A protein surface that mixes exposed hydrocarbon with charged groups poses a double problem: a binder must cover the former without burying the latter unpaired. The target here, a bacterial nucleotidyltransferase domain-containing protein, presented such a surface, with aromatic and aliphatic side chains lying among acidic and basic ones.

Target sequence: MNIAKSKIKRRKSSVFRYKVIRKIRERISEYRPDKVYLFGSYARGEADELSDIDLVVIKETGEAFFDRIRHILKILDLNRAVDVLVYTPLEFQEMLQRENAFAEMILEEGILIYGR

The starting design was a helical minibinder of 90 residues.

Starting sequence: MSERQEELVRLYEELRRRASSFDPRFARNREFRAALGQIGKLLAILEFLLDTGERVDDDELDRIEAMFDRYVRRYESVTARLRAEARRRR

In silico complex, binder last:
Amino acid sequence: MNIAKSKIKRRKSSVFRYKVIRKIRERISEYRPDKVYLFGSYARGEADELSDIDLVVIKETGEAFFDRIRHILKILDLNRAVDVLVYTPLEFQEMLQRENAFAEMILEEGILIYGR
Amino acid sequence: MSERQEELVRLYEELRRRASSFDPRFARNREFRAALGQIGKLLAILEFLLDTGERVDDDELDRIEAMFDRYVRRYESVTARLRAEARRRR
Repeated sequence: MNIAKSKIKRRKSSVFRYKVIRKIRERISEYRPDKVYLFGSYARGEADELSDIDLVVIKETGEAFFDRIRHILKILDLNRAVDVLVYTPLEFQEMLQRENAFAEMILEEGILIYGR
Repeated sequence: MSERQEELVRLYEELRRRASSFDPRFARNREFRAALGQIGKLLAILEFLLDTGERVDDDELDRIEAMFDRYVRRYESVTARLRAEARRRR
């Protein structure tokens, strides 16, 4: 096992020590997303009390872009700043096919906290 | 094209210009990558809205403008700090 794979595995396990991440995983199940990625300072292990929680949610939906965000925020019902984006599987796949830098960053550095 | 759509185009073009001129000396720096990641996130939002033509209300535009100001300010601040640090290590 190379060092890079070992570091990634340890970072995934360490994010679940945060109560807020466990709460998100529990509450997001009501939405039934395909996948939820955590990124940003929480995924890097650099979070403090002022840090936003950064999520990308993959979910089939017909809602308009900002309606998706409002829907998730209502489900999460947190007293914290949450920065969430929702893409359908097709939208995210198209972003990857076009080599979108954000979508590539999510696959490279994001931590899957829900789904397969 | 509405005033809101024109503003989205202006923000997108400005953000693209800044992203395309990043300083490669800092490409492996964690803070720099985080700042670029936020710019990339906002680019993805703007690309989606412009590609789909989805309407944006005033509150949503205000949120996008706030993200623009915050992410650009962070990018410039991190870059300026890293440049100052590079000069001191010479």

Each round tested one substitution in the running best. All structures, and all judgments of whether binding rose, fell or held steady, were computed rather than measured.

In round 1, with Q to K at position 38, the binder appeared in the model to bind the target more tightly. Q38, in helix 2, had made no steady contact, whereas the lysine formed salt bridges with the target's D52, D54 and D83. The binder's K41 meanwhile let go of target D54 and L85, and its R33 paired with target E46. A positive charge reaching into the cluster of carboxylates probably accounted for the gain. K38 was carried forward.

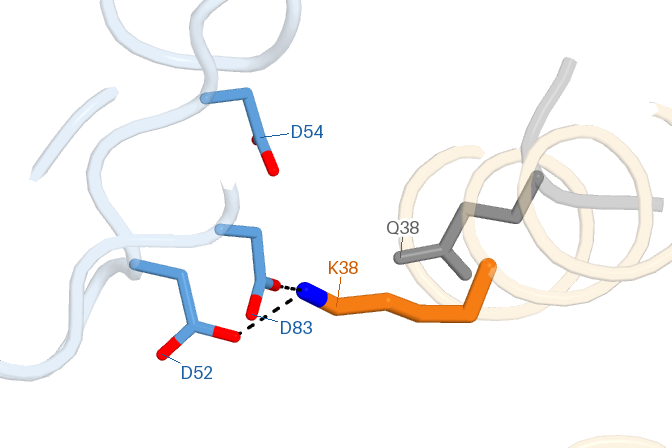
Q to K at position 38 beside target D52, D54 and D83, with the old side chain in gray, the new in orange and target residues in blue. Throughout, dashed lines are the polar contacts of just the one model drawn; only those that persist from model to model count as bonds in the text.

Round 2 brought I to A at position 45, and predicted binding deteriorated relative to the running best. The isoleucine in helix 2 had packed against the target's F65 and L85, but alanine reached only F65. Shortening the side chain presumably left hydrophobic surface poorly covered, so I45 stayed.

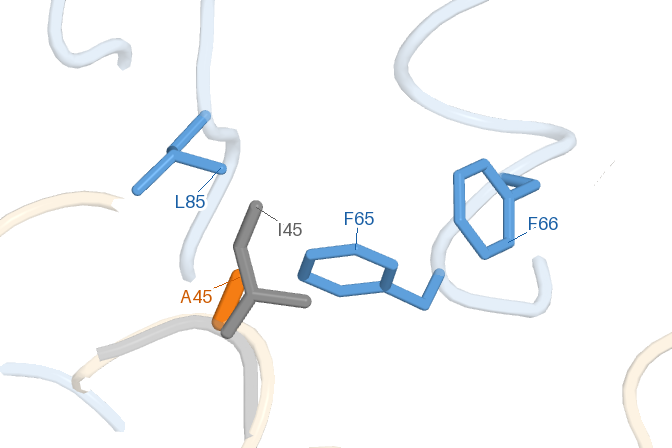
I to A at position 45, with target F65, F66 and L85.

Given R to F at position 33, the variant in round 3 was expected to fall short of the running best. This helix 2 arginine had formed a salt bridge with the target's E46, despite lying near the like-charged target R44. Phenylalanine merely grazed target E109, suggesting that an aromatic ring was a poor exchange for a charge in these polar surroundings.

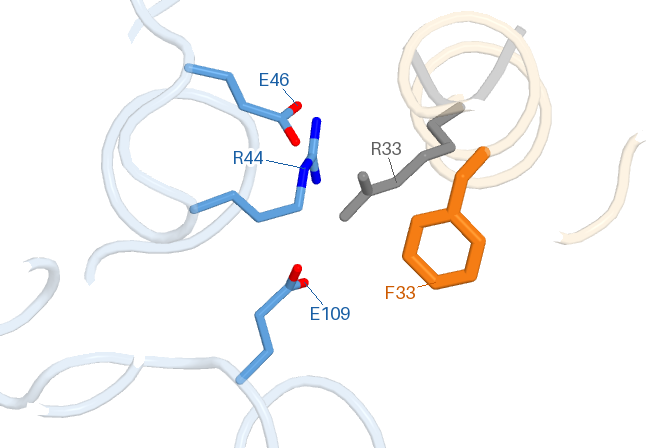
R to F at position 33, with target R44, E46 and E109.

In round 4, L to W at position 49 was a large predicted loss for binding. The leucine, in helix 2, had rested against the target's F66. With tryptophan the complex could not be modelled with confidence, so no new contacts could be assigned. The bulky indole may have been unable to reproduce leucine's fit.

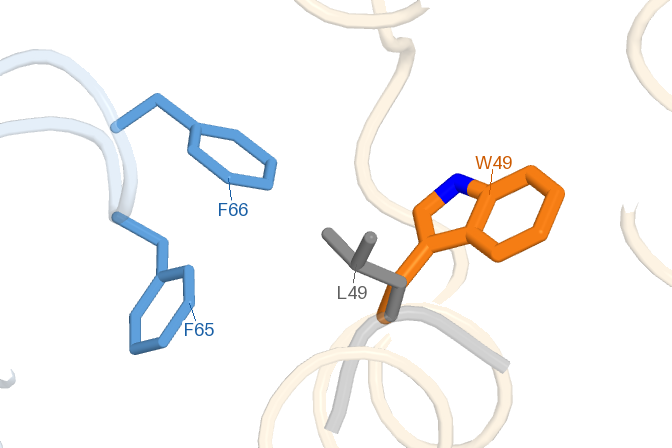
L to W at position 49, with target F65 and F66.

Computed binding after L to A at position 49, in round 5, was far weaker. Again the binder had no dependable placement on the target. Since a larger and a smaller side chain had both fared badly, the packing against target F66 seemed to require something close to leucine's size and shape. L49 was retained.

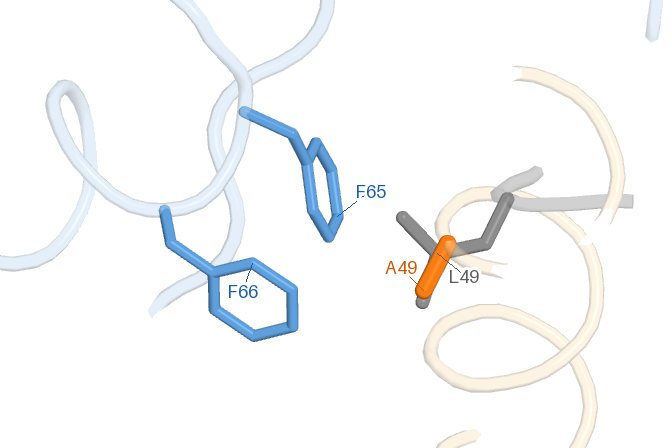
L to A at position 49, with target F65 and F66.

In the model for round 6, R to M at position 33 appeared to leave the binder worse at binding the target. Methionine is long and flexible like arginine, but it lost the salt bridge to target E46 and found no steady partner. Length without charge was apparently insufficient.

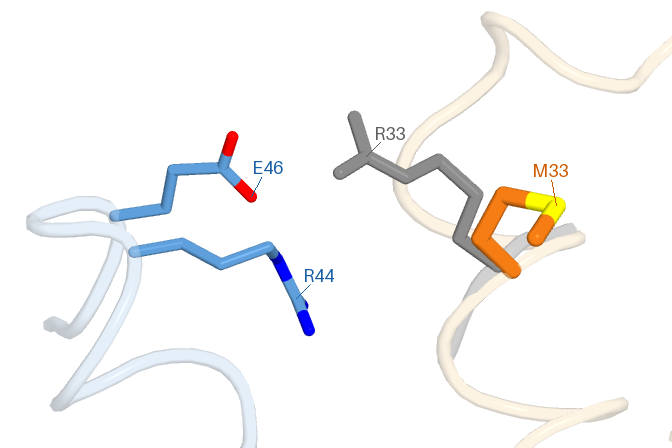
R to M at position 33, with target R44 and E46.

With R to I at position 33, in round 7, the binder was predicted to bind much less tightly. Isoleucine also gave up the pairing with target E46 and made no lasting contact. All three hydrophobic replacements thus pointed to the value of arginine's charge, and R33 stayed. The contacts did not explain why isoleucine cost the most, although its β-branched shape is less suited to a helix.

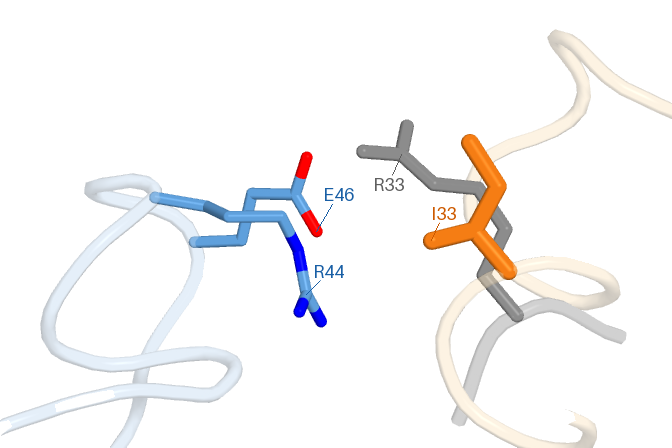
R to I at position 33, with target R44 and E46.

Round 8 introduced D to N at position 51, and predicted binding remained essentially unchanged. The aspartate in helix 2 had formed a salt bridge with the target's R98, which the neutral amide only brushed. This ion pair evidently contributed little, as is common when water competes for both charges. The running best kept D51.

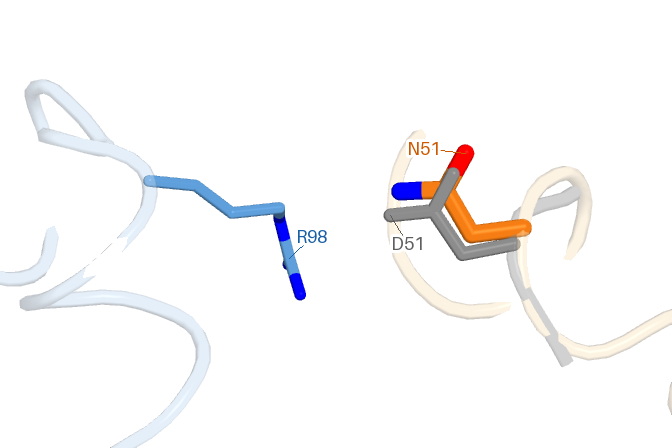
D to N at position 51, with target R98.

Given E to S at position 47, the variant in round 9 was expected to bind less well than the running best. From helix 2, the glutamate had hydrogen-bonded to N100 in a target loop. Serine can also form hydrogen bonds, but it made only glancing contact, probably because it was too short. E47 was kept.

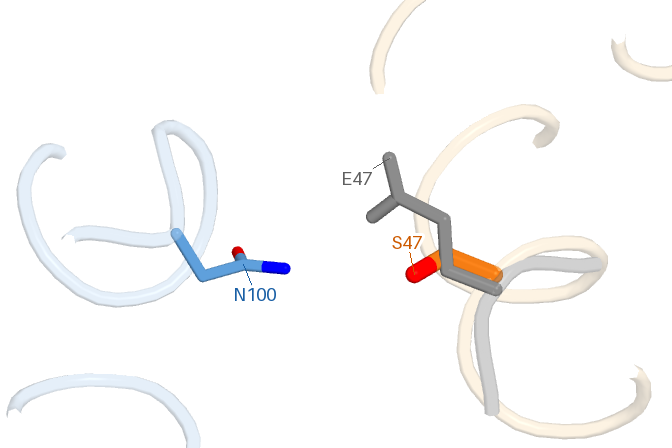
E to S at position 47, with target N100.

In round 10, D to P at position 51 was a computed loss for binding. Proline had no steady contact with target R98, and the binder's R33 also lost its salt bridge to target E46. Because asparagine had been tolerated, the missing charge was an unlikely cause. More plausibly, proline, which lacks a backbone amide hydrogen, disturbed helix 2.

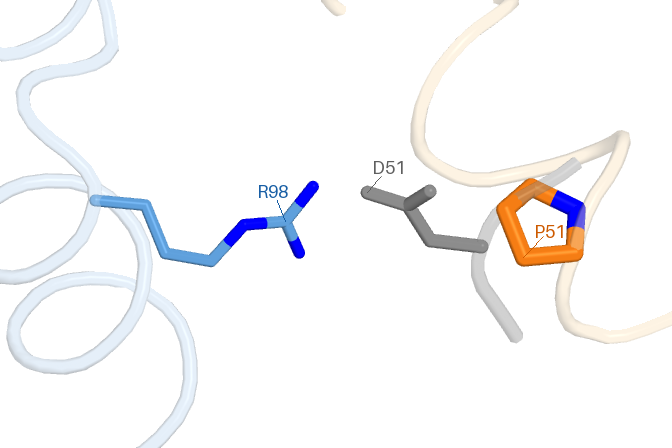
D to P at position 51, with target R98.

Predicted binding after K to M at position 41, in round 11, was stronger. The lysine in helix 2 had lain against the target's D83 and formed a salt bridge with it. Methionine still packed on D83 and added contact with target F39, V84 and L85. With the binder's K38 already serving the acidic cluster, a nonpolar chain probably made better use of the adjoining hydrophobic surface. M41 joined K38 in the running best.

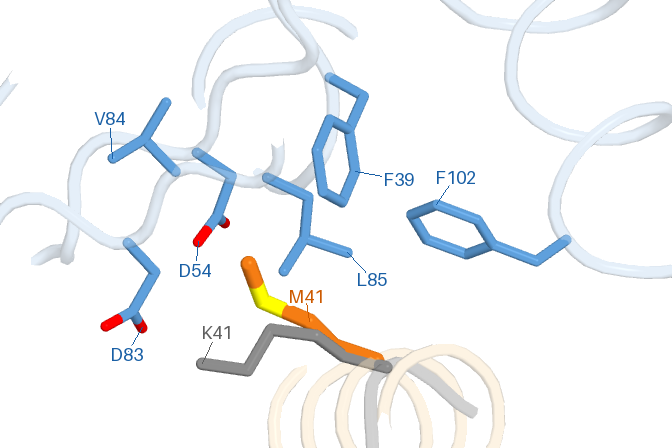
K to M at position 41, with target F39, D54, D83, V84, L85 and F102.

In the model for round 12, D to G at position 51 appeared to leave the binder neither better nor worse at binding. Glycine abandoned the salt bridge to target R98 altogether. This supported the inference that the side chain was dispensable and that proline had acted through the backbone. With no gain, D51 remained.

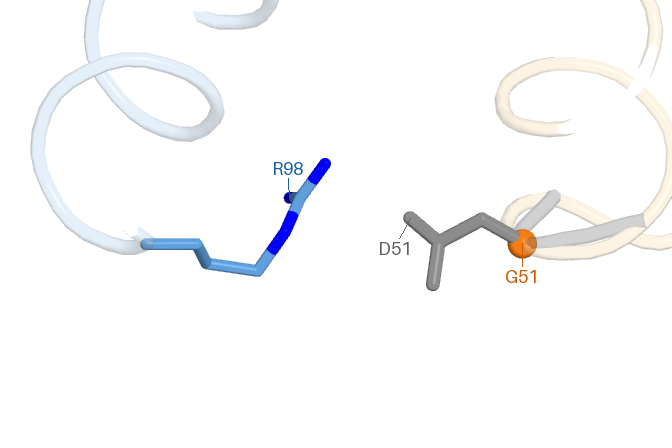
D to G at position 51, with target R98.

With A to N at position 44, in round 13, the modelled binder appeared to hold the target far less tightly. The alanine in helix 2 had packed against the target's F102. Asparagine kept that contact and added a hydrogen bond to target Y87, but the bond between binder E47 and target N100 disappeared. A larger, polar group probably crowded this mostly hydrophobic spot at a cost that the new bond could not repay. A44 stayed.

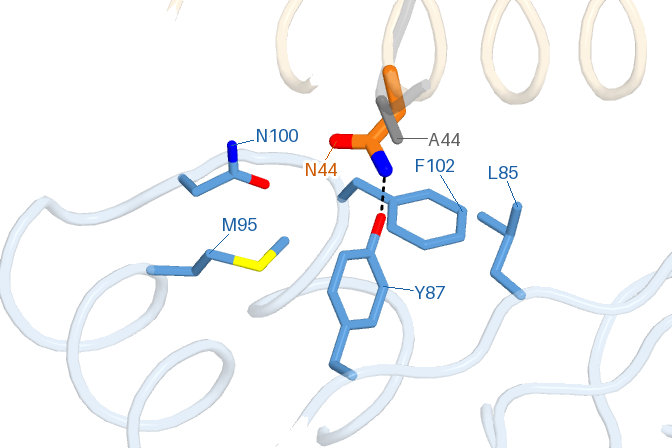
A to N at position 44, with target L85, Y87, M95, N100 and F102.

Round 14 brought G to L at position 40, and predicted binding improved on the running best. Glycine had scarcely reached the target's F102, whereas leucine packed against both A101 and F102. Leucine likely covered vacant hydrophobic surface and may also have steadied helix 2. The salt bridges shifted too: binder R33 moved from target E46 to E109, binder R30 took up E46, and binder R70 paired with target D52. L40 was carried forward.

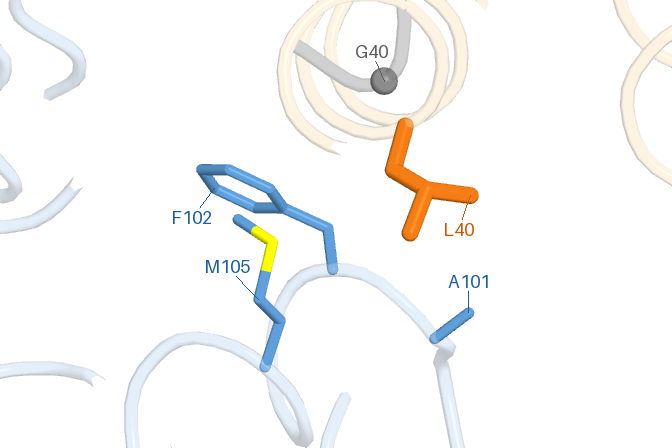
G to L at position 40, with target A101, F102 and M105.

Given F to Y at position 48, the variant in round 15 was expected to roughly equal the running best. The phenylalanine in helix 2 had packed against the target's F65, Y87 and E91. Tyrosine lost Y87 but formed hydrogen bonds to target R68 and E91, while the neighboring binder L49 slipped off target F65. The polar gains seemed to offset the lost packing, and F48 was retained.

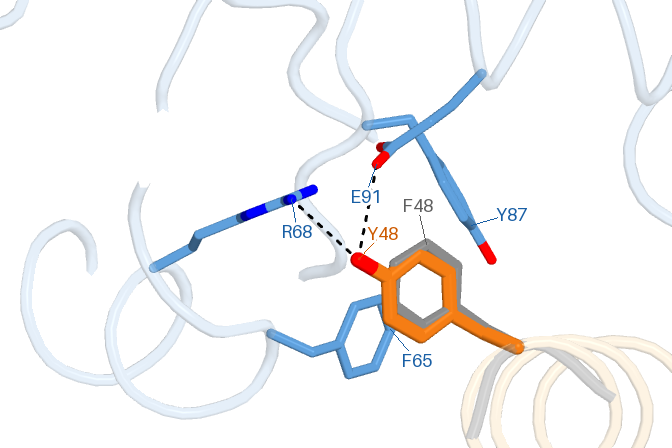
F to Y at position 48, with target F65, R68, Y87 and E91.

In round 16, E to K at position 54 was a large predicted loss for binding. The glutamate, in a binder loop, had packed against the target's A64 and F65 and hydrogen-bonded to the backbone of F65. Lysine made no steady contact, and binder F48 and L49 lost some of their packing. A carboxylate can accept a hydrogen bond from a backbone amide, which lysine's ammonium group cannot, so the substitution probably released an anchor for this end of the interface. E54 stayed.

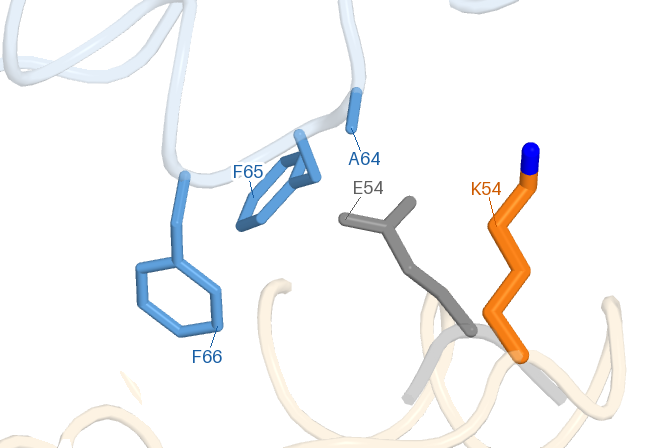
E to K at position 54, with target A64, F65 and F66.

The best design overall was that of round 14, which combined K38, L40 and M41. It was predicted to bind far better than the starting design, and its interface was modelled with confidence.

Final sequence: MSERQEELVRLYEELRRRASSFDPRFARNREFRAALGKILMLLAILEFLLDTGERVDDDELDRIEAMFDRYVRRYESVTARLRAEARRRR

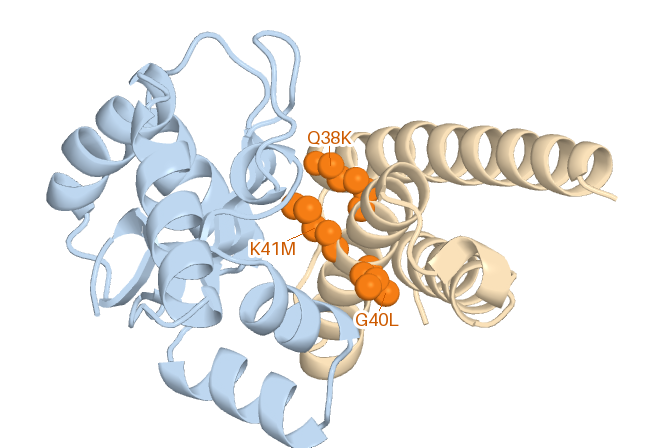
The whole final complex, with the target in pale blue, the binder in pale orange and the side chains that differ from the start as orange spheres.

The predictions favored a binder whose helix 2 laid well-fitted nonpolar side chains along the target: leucine at position 40 against target A101 and F102, methionine at 41 against L85, a small alanine at 44 against F102, isoleucine at 45 against F65 and L85, and leucine at 49 against F65 and F66. Either phenylalanine or tyrosine served at binder position 48.

Around this core, they favored long charged side chains with matching partners: binder K38 at the target's D52, D54 and D83, binder R33 near target E46 or E109, binder E47 at target N100, and binder E54 at the backbone of target F65. Binder position 51 tolerated the loss of its charge. The changes to avoid, by these predictions, were hydrophobic residues at 33, a larger polar residue at 44, shortening at 45 or 47, a marked change of size at 49, proline at 51 and charge reversal at 54.